Target, tRNA-intron lyase from Theileria: MSVESLDFQQLIQLEGDPVESIIKYFNKAGYIAADGSKFGGNLVIYSPAGPELTHSKYLLFLIEPKVTWRDIISYYRVASQTAKIPLLAQIYKENKIRLIQLNKLST

Starting design, an 83-residue minibinder: QEGGEFILINIGEKKLKDALQKALEEIVAKLNAEAEDDDDKVTFSIIVEDSGSVKIEVTAPDEDSIAKVFDAIQEALDKAEEQ

A model of the two together, with the target as the first chain:
Amino acid sequence: MSVESLDFQQLIQLEGDPVESIIKYFNKAGYIAADGSKFGGNLVIYSPAGPELTHSKYLLFLIEPKVTWRDIISYYRVASQTAKIPLLAQIYKENKIRLIQLNKLST
Amino acid sequence: QEGGEFILINIGEKKLKDALQKALEEIVAKLNAEAEDDDDKVTFSIIVEDSGSVKIEVTAPDEDSIAKVFDAIQEALDKAEEQ
């Protein structure tokens, strides 16, 4: 069973505000980043527009360095309510942000 | 049922593969040392995509095992960032 994933490099340079840094990164890569608070997350990310009309939607959460598996399940549930893929942004080394995409498959 | 969760984690950094491979092998060996048969064992795979992203697939008999694997992944990521 395969799962969709966002195909991009994960290292985002933190330049002041983390959310603004993430927006800059996705905009530079051709993605559309918008406020995600009405979906329960920080940002909603749309894949770049192209000749196809299909768009992937991600719900991005800015997370703390210490997360539990219970936290992970909560993020997954929130994104699933609106059929979005959870994308976690984790600050590390004080100046960088890594992206983690979560998928949970049940069989 | 609730056991046997299948988790795909996309880490997205190619250089982290070797550190993650080592950490996963260590935690999986520890968990499997207590397993009585193959149905109770944890397995994993690491896939490096063309973009350089790293995907980790984990199969485990229960959520406690998955949580321990996830903790090991986080620890490995933290250690790799020190270099």

The site spans a target strand (R98 to K104), the adjoining L105, a helix bearing W69, and nearby residues including Y92. The binder lays its first strand along the target strand and its second helix across W69 and R98. All structures and binding effects described here are computed, not measured in a laboratory. Each candidate mutates the incumbent, the best binder design so far.

## Candidate 1

In F6L+E63K, binder F6 packs against target L105 and shares a backbone hydrogen bond with it, while E63 forms a salt bridge with target K104. Should the binder carry both mutations, its affinity is predicted to fall. No reliable binding arrangement emerges. Lysine could repel K104, but neither mutation is tested alone.

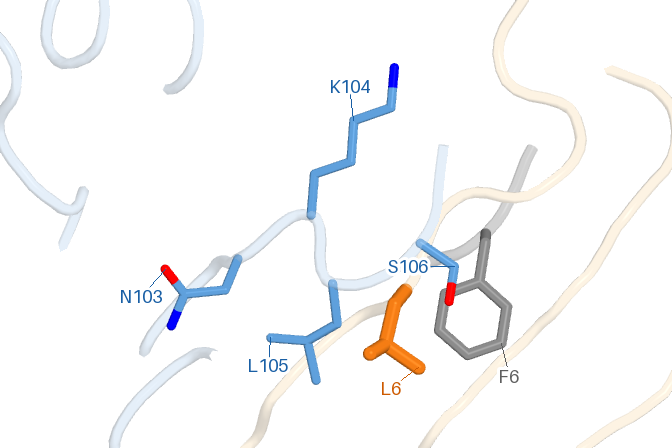
F6L near target N103, K104 and L105, with the old side chain gray, the new one orange and target residues blue. In every panel, a dashed line is a polar contact in that particular model; the discussion ignores those that don't recur across predictions.

## Candidate 2

E13D+S53F+E81R replaces E13, which contacts target L11 and Y92; S53, which hydrogen-bonds to the target F8 backbone; and E81, which packs on target Y92 and pairs with R98. The variant looks like a worse binder than the incumbent in the prediction. Its placement is uncertain. Arginine facing R98 is a plausible liability, though the mutations cannot be separated.

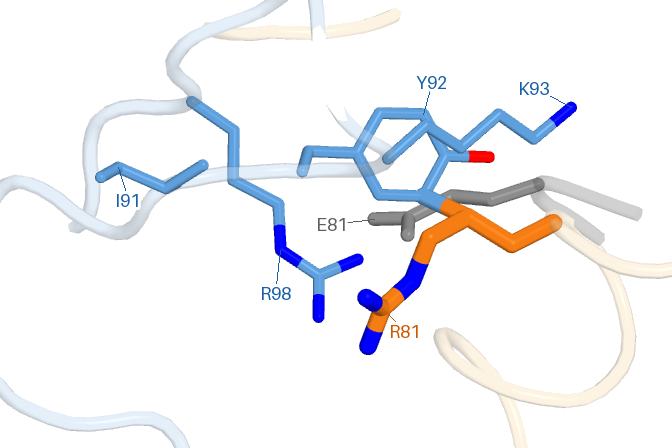
E81R near target Y92, K93 and R98.

## Candidate 3

K15V alters a residue in the binder's first helix that has no stable target contact. The candidate is predicted to match the incumbent, which stays. Valine makes no lasting contact either, which probably explains the indifference, although binder S51 now meets target Q9.

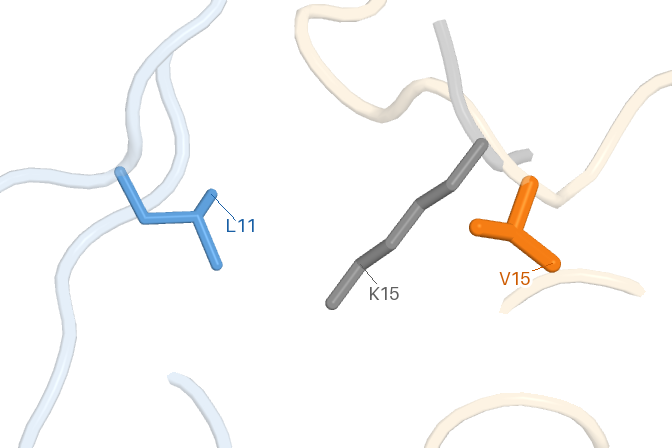
K15V with target L11.

## Candidate 4

L8I+E63K changes L8, which packs on target N103 and pairs with its backbone, and E63, the partner of target K104. The variant is expected to lose affinity. It cannot be positioned with confidence. The charge reversal shared with candidate 1 is suspect, but isoleucine's branching near the backbone may also matter.

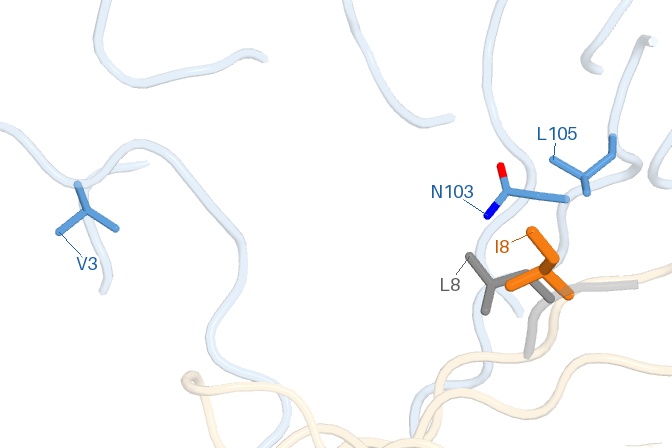
L8I near target V3, N103 and L105.

## Candidate 5

E13I replaces the loop glutamate that lies against target L11 and hydrogen-bonds to Y92. The modelled interaction loses strength against the incumbent. No dependable complex is obtained. Isoleucine cannot make the hydrogen bond, but contacts alone do not establish the cause.

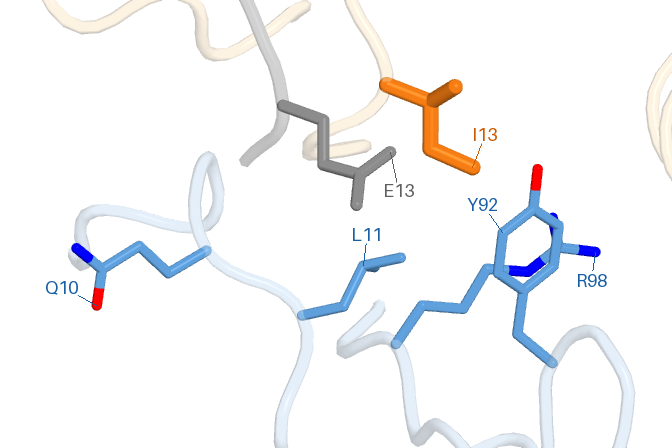
E13I near target L11, Y92 and R98.

## Candidate 6

E81W+E82W changes E81, which contacts target Y92 and R98, and E82, which only grazes target K93. The variant's computed affinity is lower than the incumbent's. The binding mode is unresolved. Two bulky rings may fit poorly here, and tryptophan cannot maintain the salt bridge.

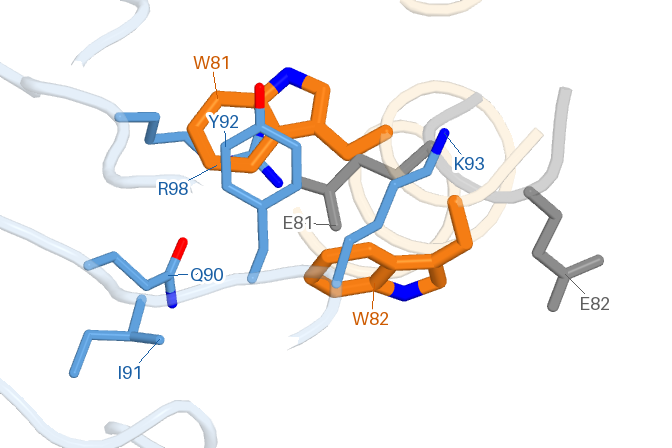
E81W+E82W laid onto the earlier design's pose, near target Y92, K93 and R98.

## Candidate 7

E13W returns to the glutamate contacting target L11 and Y92. With this mutation, predicted affinity holds steady, and the incumbent stays. Tryptophan packs on target Q9 instead, while binder N10 loses its hydrogen bond to the target L6 backbone. The Y92 bond thus appears dispensable, perhaps because the ring finds compensating packing that isoleucine cannot.

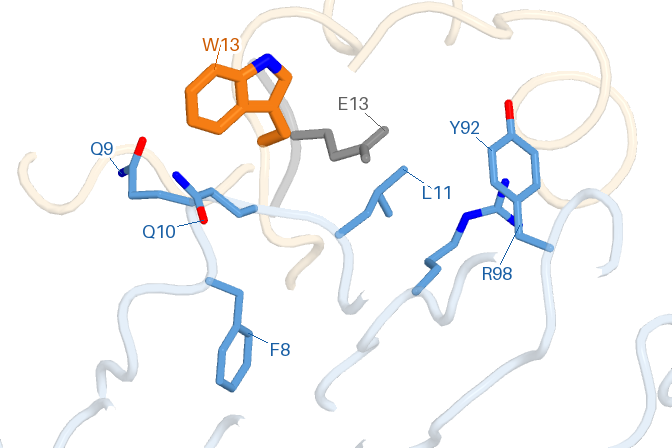
E13W near target Q9, L11 and Y92.

## Candidate 8

L77W enlarges a second-helix leucine that rests against target R98. In the prediction, it looks like a worse binder than the incumbent. Its position on the target is poorly defined. A space suited to leucine may be too tight for an indole ring.

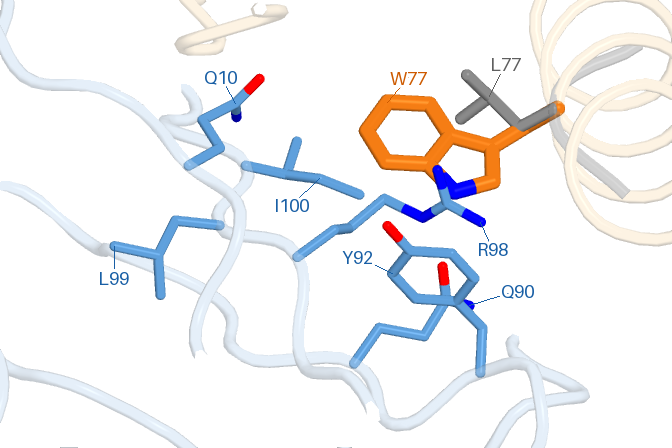
L77W laid onto the earlier design's pose, near target Y92, R98 and I100.

## Candidate 9

Q74L+E81L replaces Q74, hydrogen-bonded to the target V67 backbone, and E81, salt-bridged to target R98. The pair is predicted to underperform the incumbent. No trustworthy pose results. Leucine side chains can supply neither polar interaction, so either loss could be responsible.

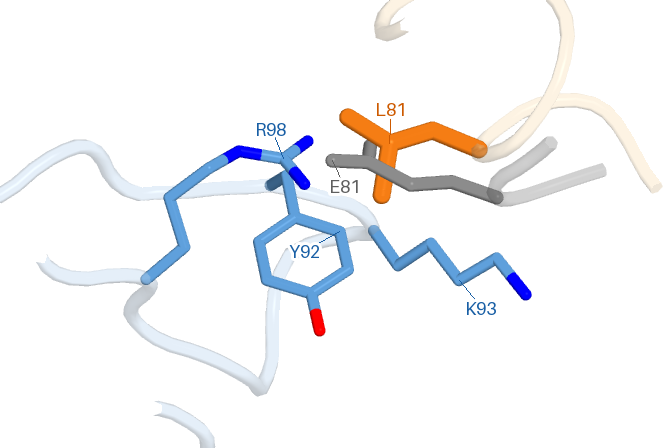
E81L laid onto the earlier design's pose, near target Y92, K93 and R98.

## Candidate 10

F6G+E81D shortens F6, which lies on target L105, and E81, which contacts target Y92 and R98. The variant is expected to gain affinity and becomes the incumbent. G6 keeps the backbone bond to L105, and D81 preserves both glutamate contacts. Binder L8 and E57 now pack on L105, possibly using room vacated by the ring, while N10 loses its bond to target L6. Neither mutation can be credited alone, but aspartate is the only replacement tried at 81 that retains the negative charge.

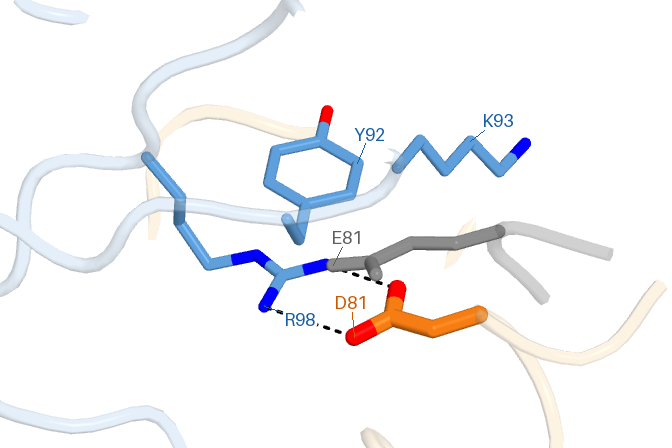
E81D near target Y92, K93 and R98.

## Candidate 11

G12N adds a side chain to a loop residue that only brushes target F8, Q9, L11 and L99. The modelled interaction keeps the strength of the incumbent, which is retained. N12 packs on target F8 and L99 and hydrogen-bonds to the L99 backbone through both main chain and side chain. Loss of the salt bridge between binder D78 and target K66 may offset these gains.

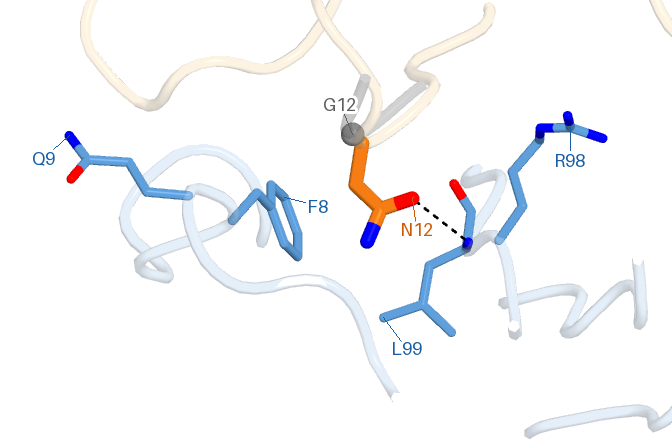
G12N near target F8, R98 and L99.

## Candidate 12

A67G removes a second-helix methyl group that packs on target W69. Computed affinity appears unchanged, so the mutation is not kept. Glycine scarcely reaches W69. Binder Q74 trades its hydrogen bond to target V67 for bonds to P65 and Q90, and D78 loses target K66. These changes may roughly cancel.

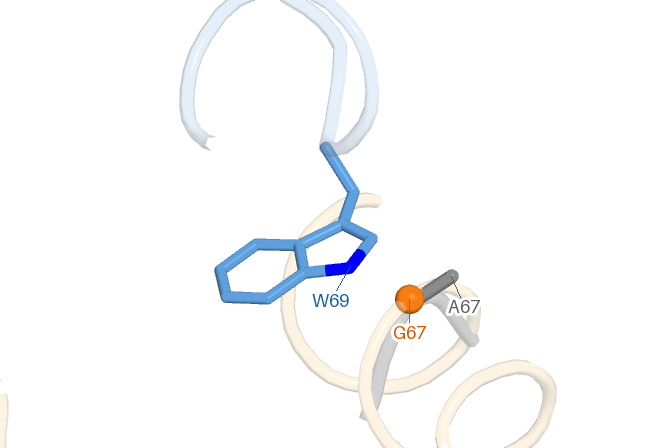
A67G beside target W69.

## Candidate 13

N10L+S53W changes N10, backbone-paired with target Q101, and S53, which now lacks a persistent contact. With both mutations, predicted affinity rises, and this candidate becomes the incumbent. L10 keeps the pairing and packs on target V3 and Q101. W53 covers target S5, L6, L99 and Q101 and hydrogen-bonds to the L6 backbone. Binder L8 and F70 also gain packing, while Q74 loses its bond to target V67. Greater burial of nonpolar surface probably helps, though each mutation's share is unknown.

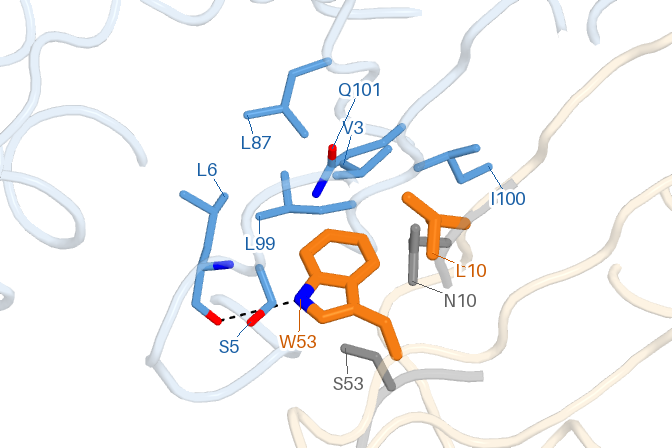
N10L+S53W near target V3, L6, L99 and Q101.

## Candidate 14

F70E replaces an aromatic ring nestled among target V67, T68, W69 and I72. The variant looks like a far worse binder than the incumbent in the prediction. Glutamate makes only marginal contact with W69, and binder I7 and L10 lose their packing on target W69 and V3, respectively. A charged group probably cannot replace the ring on this largely hydrophobic patch.

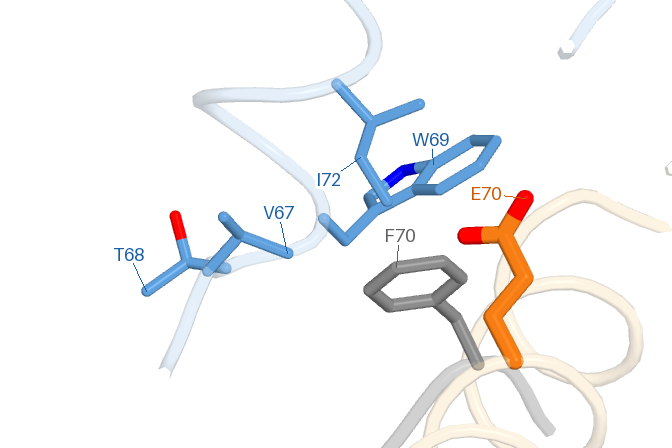
F70E near target V67, T68, W69 and I72.

## Candidate 15

I7L+G12N+E13D changes I7, packed on target W69; G12, now backbone-paired with target L99; and E13, now salt-bridged to target R98. The set is predicted to outperform the incumbent and replaces it. L7 stays on W69. N12 keeps the pairing, packs on R98 and L99, and adds a hydrogen bond to the L99 backbone. D13 gives up the salt bridge and only skims target Y92, and binder L10 leaves target V3. The asparagine contacts may contribute, but G12N alone was neutral earlier, so the gain cannot be assigned to it.

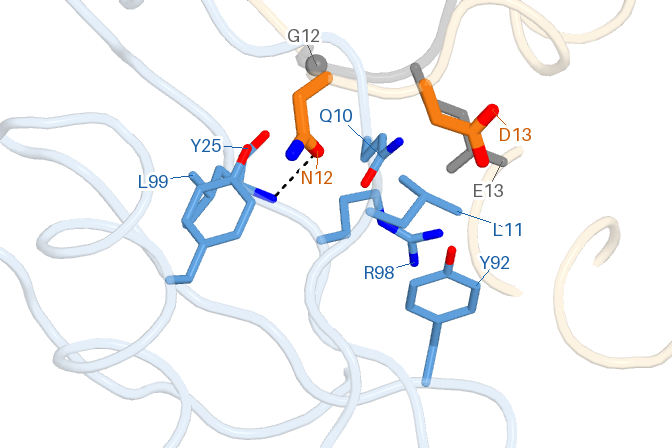
G12N+E13D near target Y92, R98 and L99.

## Candidate 16

A67G is tried on the new incumbent, where alanine still packs on target W69. The variant is expected to gain affinity and is carried forward. Glycine again makes little contact, but binder L7 now reaches target Y76 and L102, and E57 packs on L105, while E63 loses a hydrogen bond to W69. Removing the methyl may let neighbors settle closer. The contrast with candidate 12 suggests that the benefit depends on the intervening mutations.

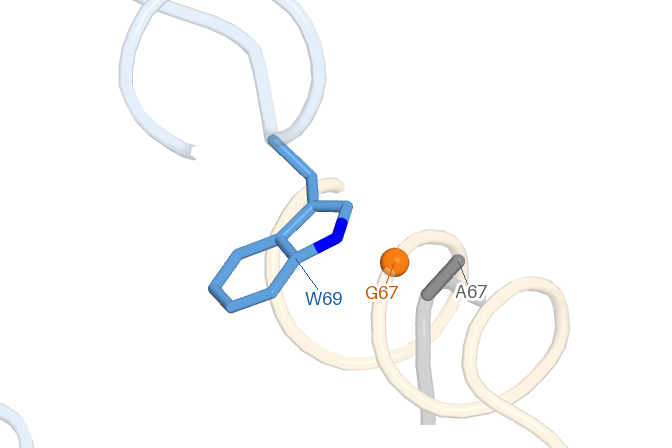
A67G beside target W69.

## Candidate 17

I9S+E57R replaces I9, packed on target L102, and E57, packed on target L105. The modelled interaction loses a great deal of strength against the incumbent. S9 holds no contact, R57 only grazes target V3, E4 and S5, and the binder shifts. Its W53 gains target D7, but G6 loses its backbone bond to L105, and L7 leaves W69 and Y76. Either mutation, or both, may unseat the strand.

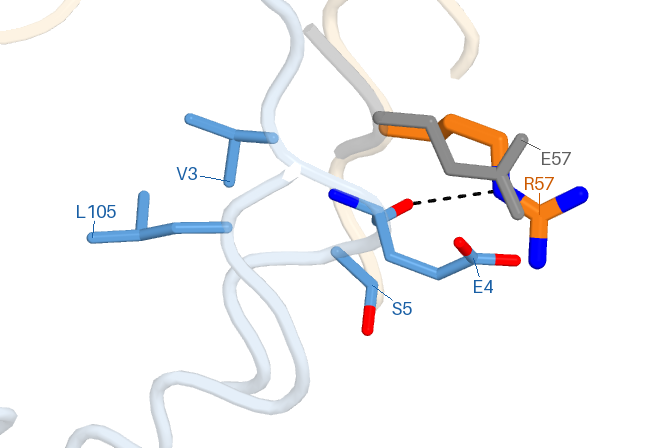
E57R near target V3, E4, S5 and L105.

## Candidate 18

D71Q changes an aspartate that packs on target T68 and hydrogen-bonds to the W69 backbone. Computed affinity is lower than the incumbent's. Glutamine keeps neither contact. Binder L7 and E57 lose packing, although L8 gains target L105 and E63 pairs with K104. A short carboxylate probably suits the backbone NH at this target helix end better than a longer, neutral amide.

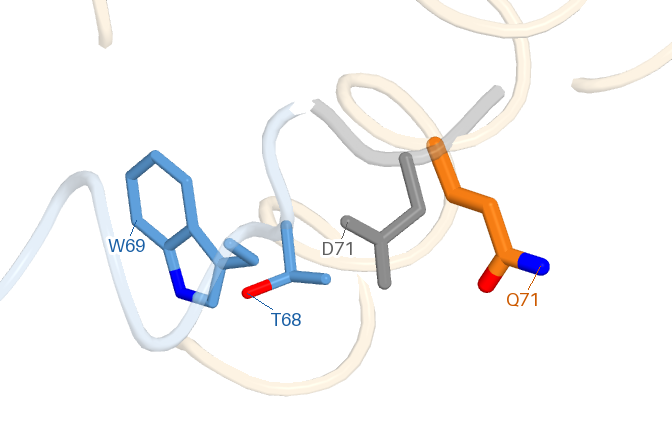
D71Q beside target T68 and W69.

## Final design and target preferences

The best design is candidate 16: QEGGEGLLILINDKKLKDALQKALEEIVAKLNAEAEDDDDKVTFSIIVEDSGWVKIEVTAPDEDSIGKVFDAIQEALDKADEQ

It carries F6G+I7L+N10L+G12N+E13D+S53W+A67G+E81D. It is predicted to bind far better than the starting design, with a confidently modelled interface.

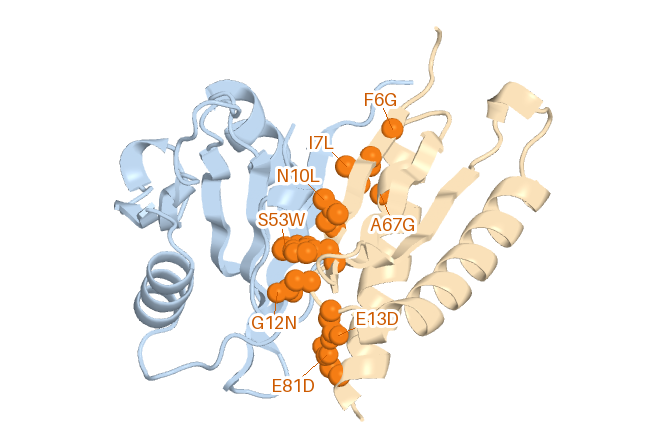
The final complex, with the target pale blue, the binder pale orange and side chains that differ from the start as orange spheres.

The predictions favor a binder strand whose positions 6, 8, 10 and 12 pair with the backbone of target L105, N103, Q101 and L99. Between them, aliphatic L7, I9 and I11 cover target W69, Y76, L102 and I100. Aromatic F70 on the target patch from V67 to I72 has the clearest individual support, while W53 on target L6 and L99 gains support only together with L10.

Around this core, the predictions favor short acids: binder D71 at the target W69 backbone and D81 against target R98. Polar Q74 and moderately sized L77 complete the helix face, and glycine suits positions 6 and 67 in the final context. The changes to avoid are a charge at 70, a bulky ring at 77, glutamine at 71 and isoleucine at 13. On evidence from combined mutations only, the predictions also disfavor lysine at 63, loss of the acid at 81, and serine at 9 together with arginine at 57.